Side-chain replacements in a nanobody designed against a Cro/Cl family transcriptional regulator

The starting design is a 118-residue nanobody that sits against helices and adjoining loops of a Cro/Cl family transcriptional regulator from Turicimonas muris.

Target sequence: MLLKEFASVSGKGFGMRLARALNVTPGIAYRWINGEKPTIQRCLQISMYTQNQVRCEEIRPDIDWNLISKYQKPDDSYLESKLCTPKNQI

Starting nanobody: EVQLVESGGGLVQPGGSLRLSCAASDYSFSKYVMGWYRQAPGKGREFVAAINGDDNTVYADSVKGRFTISRDNSKNTVYLQMNSLRAEDTAVYYCAARDPEAPPETYWGQGTQVTVSS

Predicted starting complex, target first:
């Protein structure tokens, strides 16, 4: 699901909740929802926040997430770091 | 905890139709974002459709114009009407529910098999 689509079904408060969860201003969160490209780290954080319902490749399709996954190993086997786990495969 | 029970899956010919149902156990159903996901063998889980409490809908591009999501709050049930079915729609279909006002926590059903084969 695209971030904009996820936001549209989540209602008006989603942008504010995303901003608070990621410790950014609401303006930044709304720009991402409207298609501004987040950094790789912010893509991971957004995807984790949505429990991978918005995948990193759906936020930034211009990035080879398979290559990044190979080097970073999506092995945050636990949520301690709160970083996004790029689960674009089961 | 929300419990979700899918039904309505089965075997159908290409071009046929099925209607999936998902009954929710939680009285807060009317506020939830309800959705359908599917997983074909050897593939990742794929978004199909979602509907919120205000009946705003989103569809994956692969199903637009063929599938319709709807909800009946009096029955705590969400539906997926699947028309013009194709072999590529063969998958286990999962119902999903989340509270849009909380941090996204998603509840999943056990799934129902849809098989499109001649």
């Amino acid at each position: 699901m695209l971030l904009k689509e996820f936001a549209s079904v989540s209602g008006k408060g989603f942008g504010m909740r995303l901003a608070r969860a990621l410790n950014v201003t609401p303006g930044i969160a709304y720009r991402w929802i409207n298609g501004e490209k987040p950094t790789i780290q912010r893509c991971l954080q957004i995807s984790m926040y949505t429990q991978n319902q918005v995948r990193c490749e759906e936020i930034r399709p211009d990035i080879d997430w398979n290559l990044i996954s190979k080097y970073q190993k999506p092995d945050d086997s636990y949520l301690e770091s709160k970083l996004c786990t790029p689960k674009n495969q089961i | 905890e929300v419990q979700l029970v899918e039904s309505g899956g089965g075997l159908v010919q290409p071009g046929g139709s099925l209607r999936l149902s998902c009954a929710a156990s939680d009285y807060s159903f009317s506020k939830y974002v309800m959705g359908w996901y599917r997983q074909a063998p050897g593939k990742g889980r794929e978004f199909v459709a979602a509907i919120n409490g205000d009946d705003n809908t989103v569809y994956a591009d692969s199903v637009k114009g063929r599938f319709t999501i709807s909800r009946d709050n009096s029955k705590n049930t969400v539906y997926l009407q699947m028309n013009s079915l194709r072999a590529e729609d063969t998958a286990v279909y999962y119902c999903a529910a989340r509270d849009p006002e909380a941090p996204p926590e998603t509840y999943w059903g056990q799934g129902t098999q849809v098989t499109v084969s001649s």

Residues are numbered sequentially along each chain, without an antibody numbering scheme. Binder V33 in CDR1 and N52 and V58 in CDR2 gather around target V9. CDR3 reaches target F6, S10, R17, Y49, Q51 and Q53, while framework residues Y37 and F47 meet target Q53 and M1, respectively. All structures and binding effects here are computed predictions, not laboratory measurements. Each candidate is built from and compared with the reference, the best design up to that point.

The replacement V58N, in CDR2, is expected to weaken the complex greatly. Binder V58 rests against target E5 and V9, whereas the asparagine variant yields no reliable pose. A polar amide is probably a poor substitute for valine beside the hydrophobic V9 side chain.

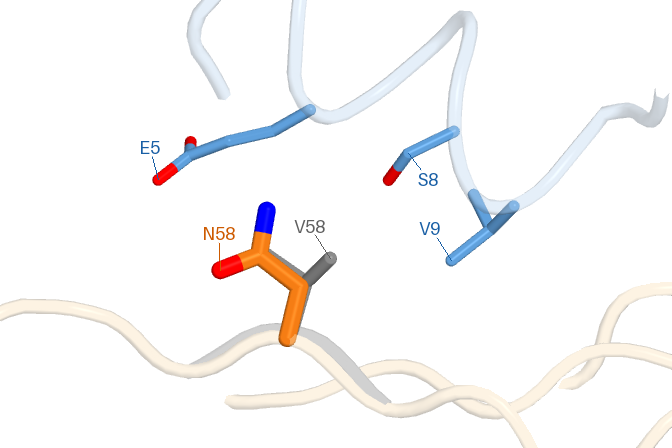
V58N laid onto the reference pose near target E5, S8 and V9, with the old side chain gray, the new one orange and target residues blue. In every panel, a dashed line is a polar contact in that particular model; the text goes by what most predictions agree on, which may be fewer bonds.

Given V33L, in CDR1, the candidate is expected to fall far short of the reference in binding. Binder V33 touches target V9, and with leucine the complex cannot be placed with confidence. Both residues are hydrophobic, so leucine's extra length or different branching is the likelier problem.

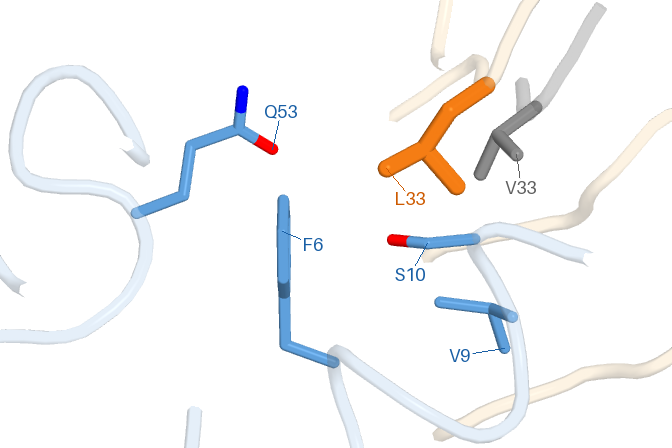
V33L with target F6, V9, S10 and Q53.

The P100L variant, altered in CDR3, is predicted to bind much more weakly than the reference. Binder P100 lies against target S10 and hydrogen-bonds through its backbone to target R17. Leucine gives no dependable pose, perhaps because the proline ring holds the loop in the shape these contacts require.

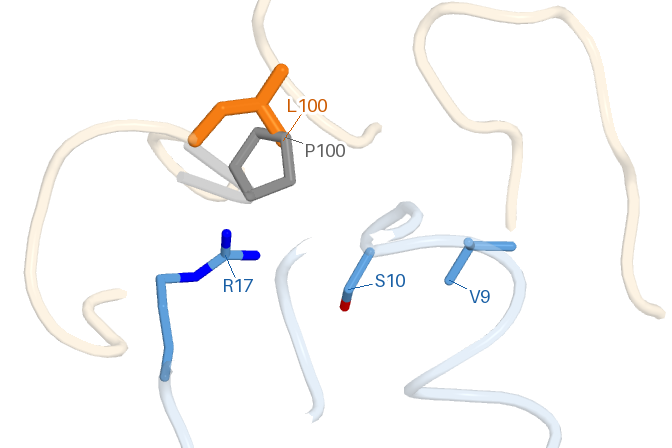
P100L laid onto the reference pose near target V9, S10 and R17.

Swapping in P103S, in CDR3, is predicted to leave binding about as strong as before. Neither proline nor serine keeps a steady contact with the target in this pose, which may explain the tolerance. The starting design remains the reference.

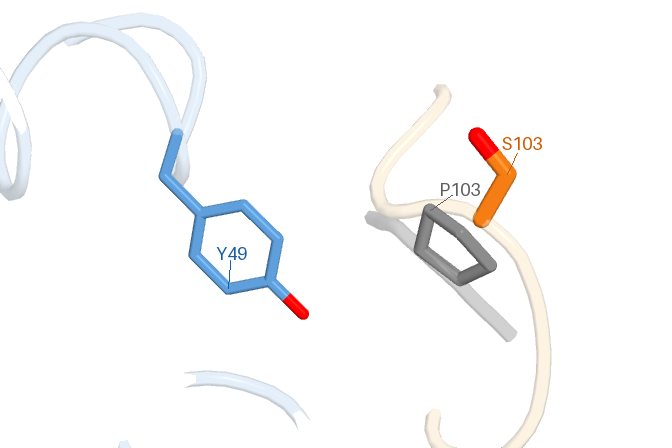
P103S with target Y49.

Predicted binding after P104W, in CDR3, is improved. Like the proline, binder W104 lies against target Y49 and makes a backbone hydrogen bond to Q51, but it adds a backbone-to-backbone bond with Y49. Tryptophan offers a broad aromatic face and a backbone NH that proline lacks, and either could help. The pose also shifts, so that binder R45 bonds through its backbone to target R55, binder E101 meets target R17, and binder P103 meets target F6. This candidate becomes the reference.

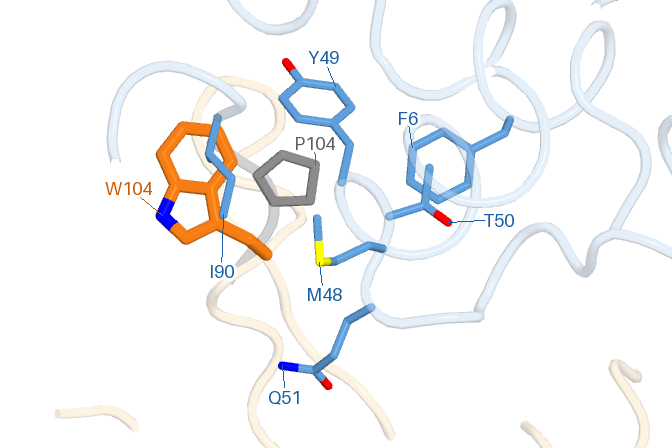
P104W with target F6, M48, Y49, T50, Q51 and I90.

The replacement N56I, in CDR2, has essentially no net effect on modelled binding. Binder N56 only grazes target V9, and isoleucine only grazes S8 and V9. The added hydrophobic surface apparently finds little to cover, and it is not retained.

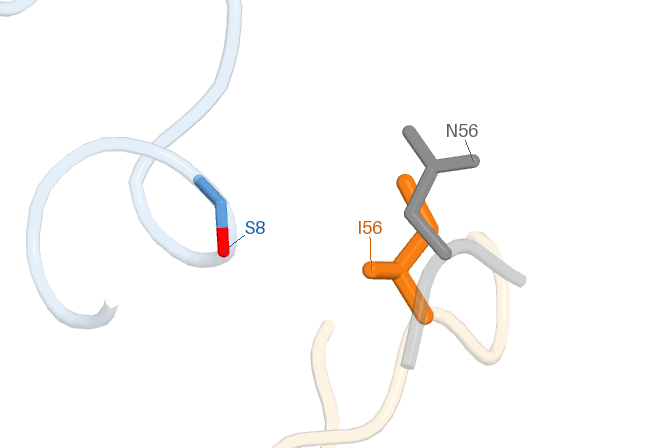
N56I with target S8.

N52F, in CDR2, is expected to weaken the complex severely. Binder N52 touches target V9 and hydrogen-bonds to its backbone, while the phenylalanine variant has no credible pose. The ring cannot make that bond and may be too bulky this close to the target helix.

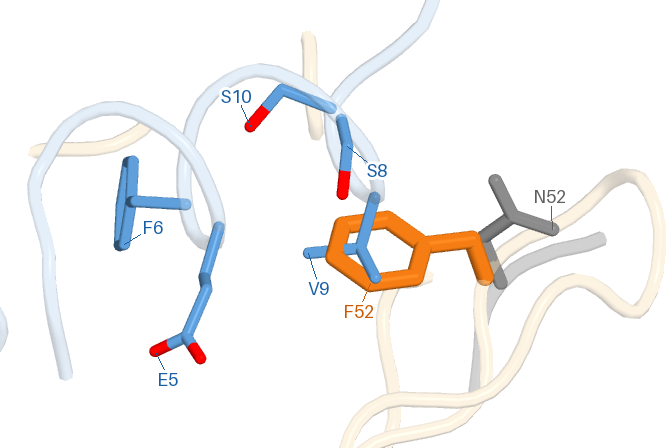
N52F laid onto the reference pose near target E5, F6, S8, V9 and S10.

Given Y59I in CDR2 and P103I in CDR3, the candidate is expected to fall short of the reference in binding. Binder position 59 gives up a marginal contact with target E5. Binder I103 keeps the proline's contacts with target F6 and Y49 and adds T50. However, the R45 bond to target R55, the W104 backbone bond to target Y49 and the T106 packing against target Q53 all disappear. These losses may outweigh the gain, but neither replacement can be blamed individually.

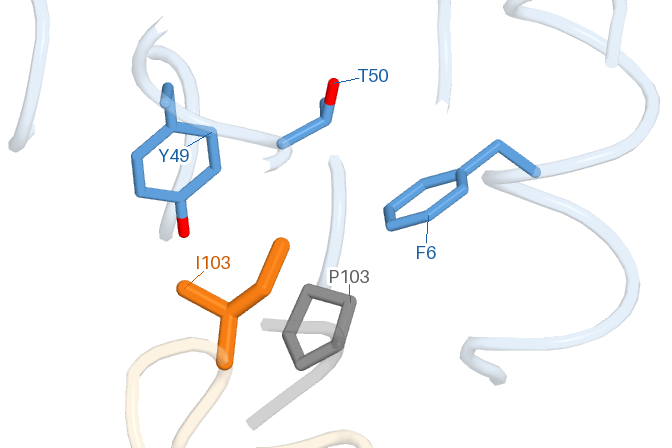
P103I with target F6, Y49 and T50.

The variant with N56G in CDR2 and P103T in CDR3 is predicted to bind far more weakly than the reference. Binder position 56 still only brushes target V9. Binder T103 retains target F6 and Y49, reaches F14 and hydrogen-bonds to the Y49 backbone. Meanwhile, binder W104 loses its own bond to that backbone, T106 its packing against target Q53, and W108 its bond to target Q51. Threonine may compete with W104, although a contribution from the glycine cannot be excluded.

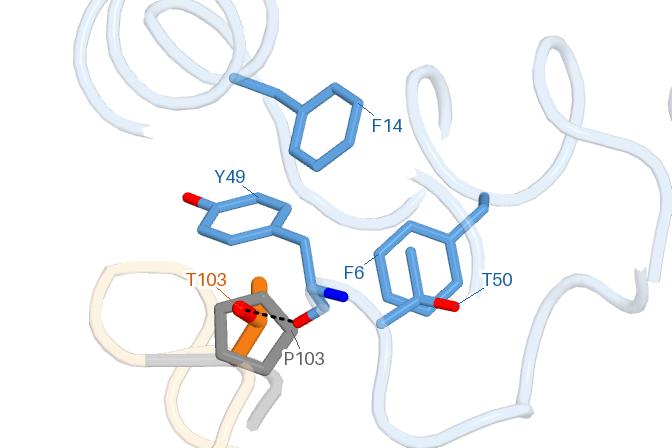
P103T with target F6, F14, Y49 and T50.

Swapping in N52L is predicted to make the nanobody a much weaker binder. The contacts of binder N52 with target V9 again give way to an unreliable pose. Leucine is close to asparagine in size but cannot hydrogen-bond, suggesting that a sizeable nonpolar group is unwelcome beside this stretch of target backbone.

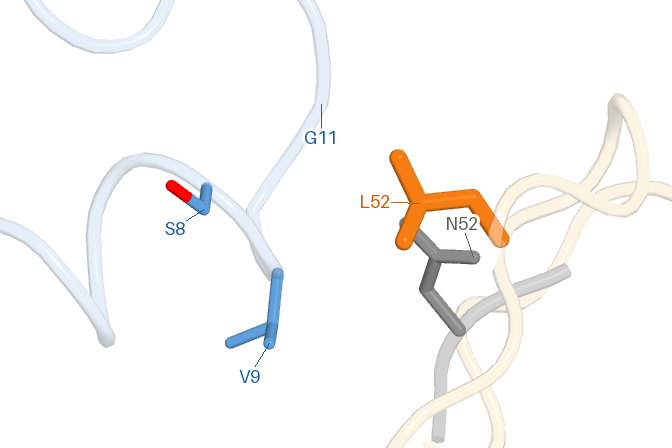
N52L with target S8, V9 and G11.

Predicted binding after R98L, in CDR3, is sharply reduced. Binder R98 lies against target F6 and hydrogen-bonds to S10, and no trustworthy pose emerges with leucine. The shorter, nonpolar side chain probably lacks both the reach and the polar tip that this site favors.

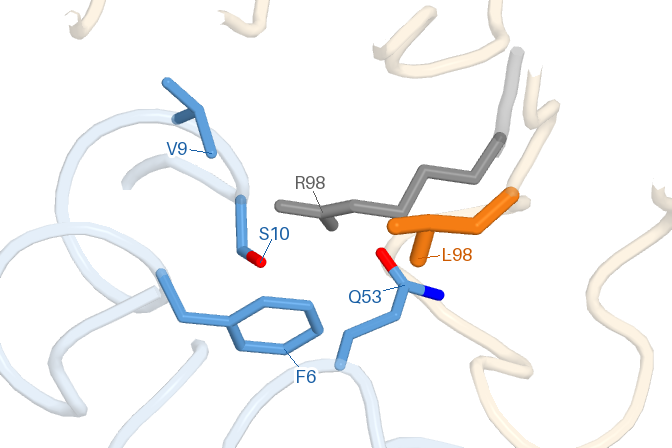
R98L with target F6, V9, S10 and Q53.

The replacement E101Y, in CDR3, impairs modelled binding. Both glutamate and tyrosine rest against target R17, but binder W108 loses its hydrogen bond to target Q51. Removing a negative charge beside arginine may carry a cost in this reference, though the local contacts do not explain the result.

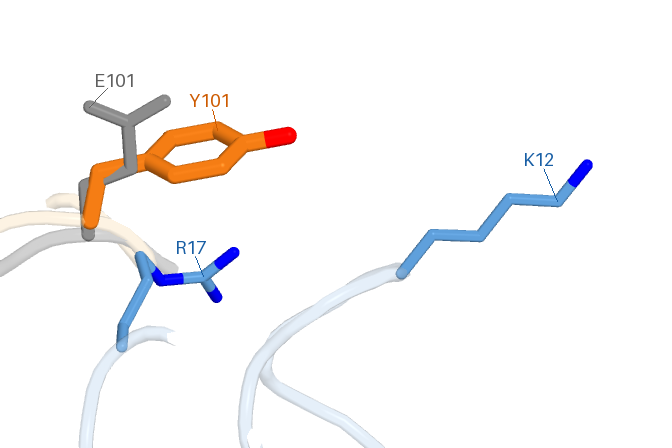
E101Y with target K12 and R17.

N52G together with E101Y is expected to strengthen the complex. Binder G52 loses the hydrogen bond to target V9 and scarcely touches it, while Y101 stays against target R17. Binder N56 now bonds to the backbone of target S8 and packs against V9. Because E101Y alone is unfavorable, the gain appears to depend on N52G, by itself or in combination. Unlike phenylalanine or leucine, glycine may leave room for N56 to approach and supply a substitute bond. Both replacements enter the reference.

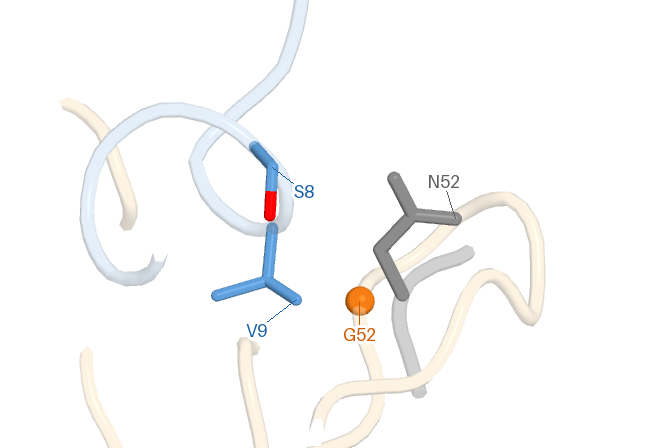
N52G with target S8 and V9.

Given T57F, in CDR2, the candidate is expected to roughly equal the reference in binding. Either residue makes only glancing contact with target V9, and binder N56 stops packing against it. The ring seems to add nothing useful, and T57 stays.

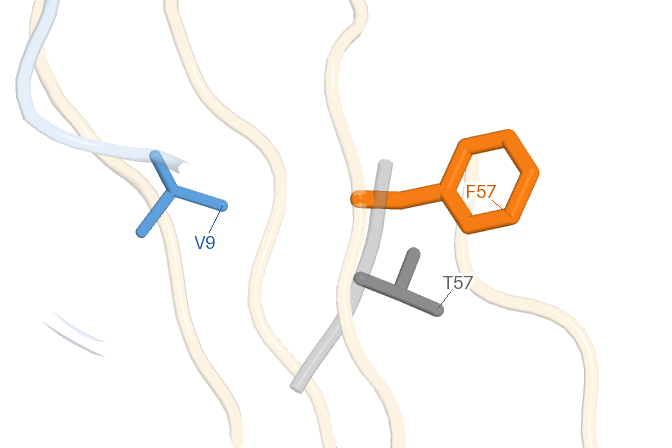
T57F with target V9.

The R98Y variant is predicted to bind more strongly than the reference. Binder Y98 preserves the contact with target F6 and the hydrogen bond to S10, and also reaches Q53. The pose shifts, bringing binder A50 against target V9 and binder T106 against target Q51, while N56 loses its packing against V9. Tyrosine, like arginine and unlike leucine, combines reach with a hydrogen-bonding tip, so a positive charge appears unnecessary. This candidate becomes the reference.

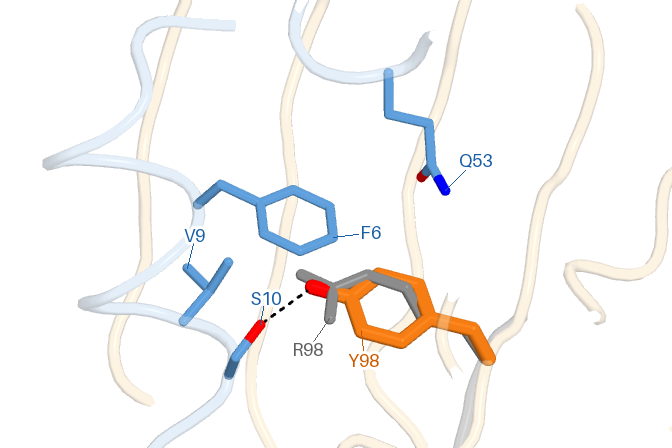
R98Y with target F6, V9, S10 and Q53.

Swapping in E105L, in CDR3, is predicted to leave an about equally good binder. Both side chains merely skim target Q51, so their chemistry probably matters little. The reference keeps E105.

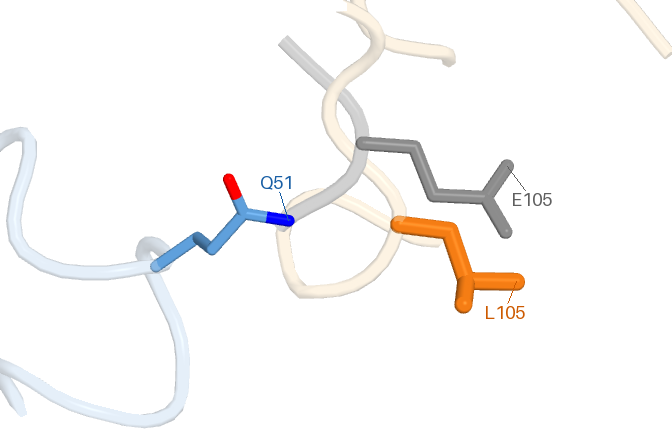
E105L with target Q51.

The best design overall carries N52G, R98Y, E101Y and P104W. Its interface is modelled with confidence, and it is predicted to bind far better than the starting design.

Final nanobody: EVQLVESGGGLVQPGGSLRLSCAASDYSFSKYVMGWYRQAPGKGREFVAAIGGDDNTVYADSVKGRFTISRDNSKNTVYLQMNSLRAEDTAVYYCAAYDPYAPWETYWGQGTQVTVSS

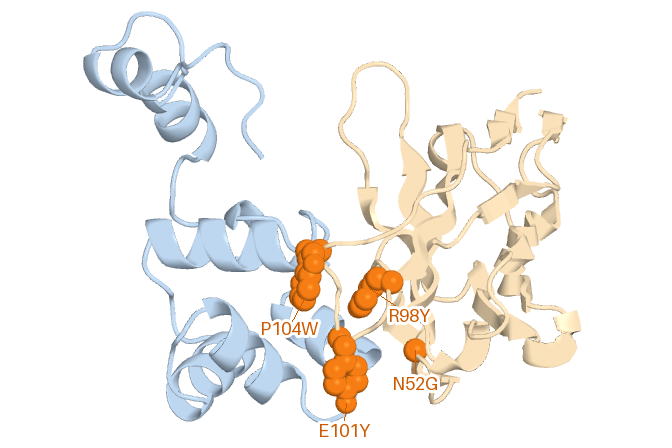
The whole final complex, with the target pale blue, the binder pale orange and side chains that differ from the start as orange spheres.

Around target V9, the predictions favor small hydrophobic side chains at binder V33, A50 and V58, with glycine at 52 and N56 bonding to the target S8 backbone. Target F6 and S10 suit a long side chain with a polar tip at binder position 98, preferably tyrosine. Binder P100 and Y101 meet target R17, although the tyrosine is supported only alongside G52. Target Y49 suits tryptophan at binder position 104, with P103 beside it, and target Q51 and Q53 take hydrogen bonds from binder Y37, W104, T106 and W108.

The predictions disfavor leucine at binder positions 33, 98 and 100, leucine or phenylalanine at 52, and asparagine at 58. They also disfavor changes that gain local contacts at the expense of the hydrogen bonds to target Y49 and Q51. The hydrophobic replacements tried at the marginal binder positions 56, 57 and 105 bring no predicted benefit.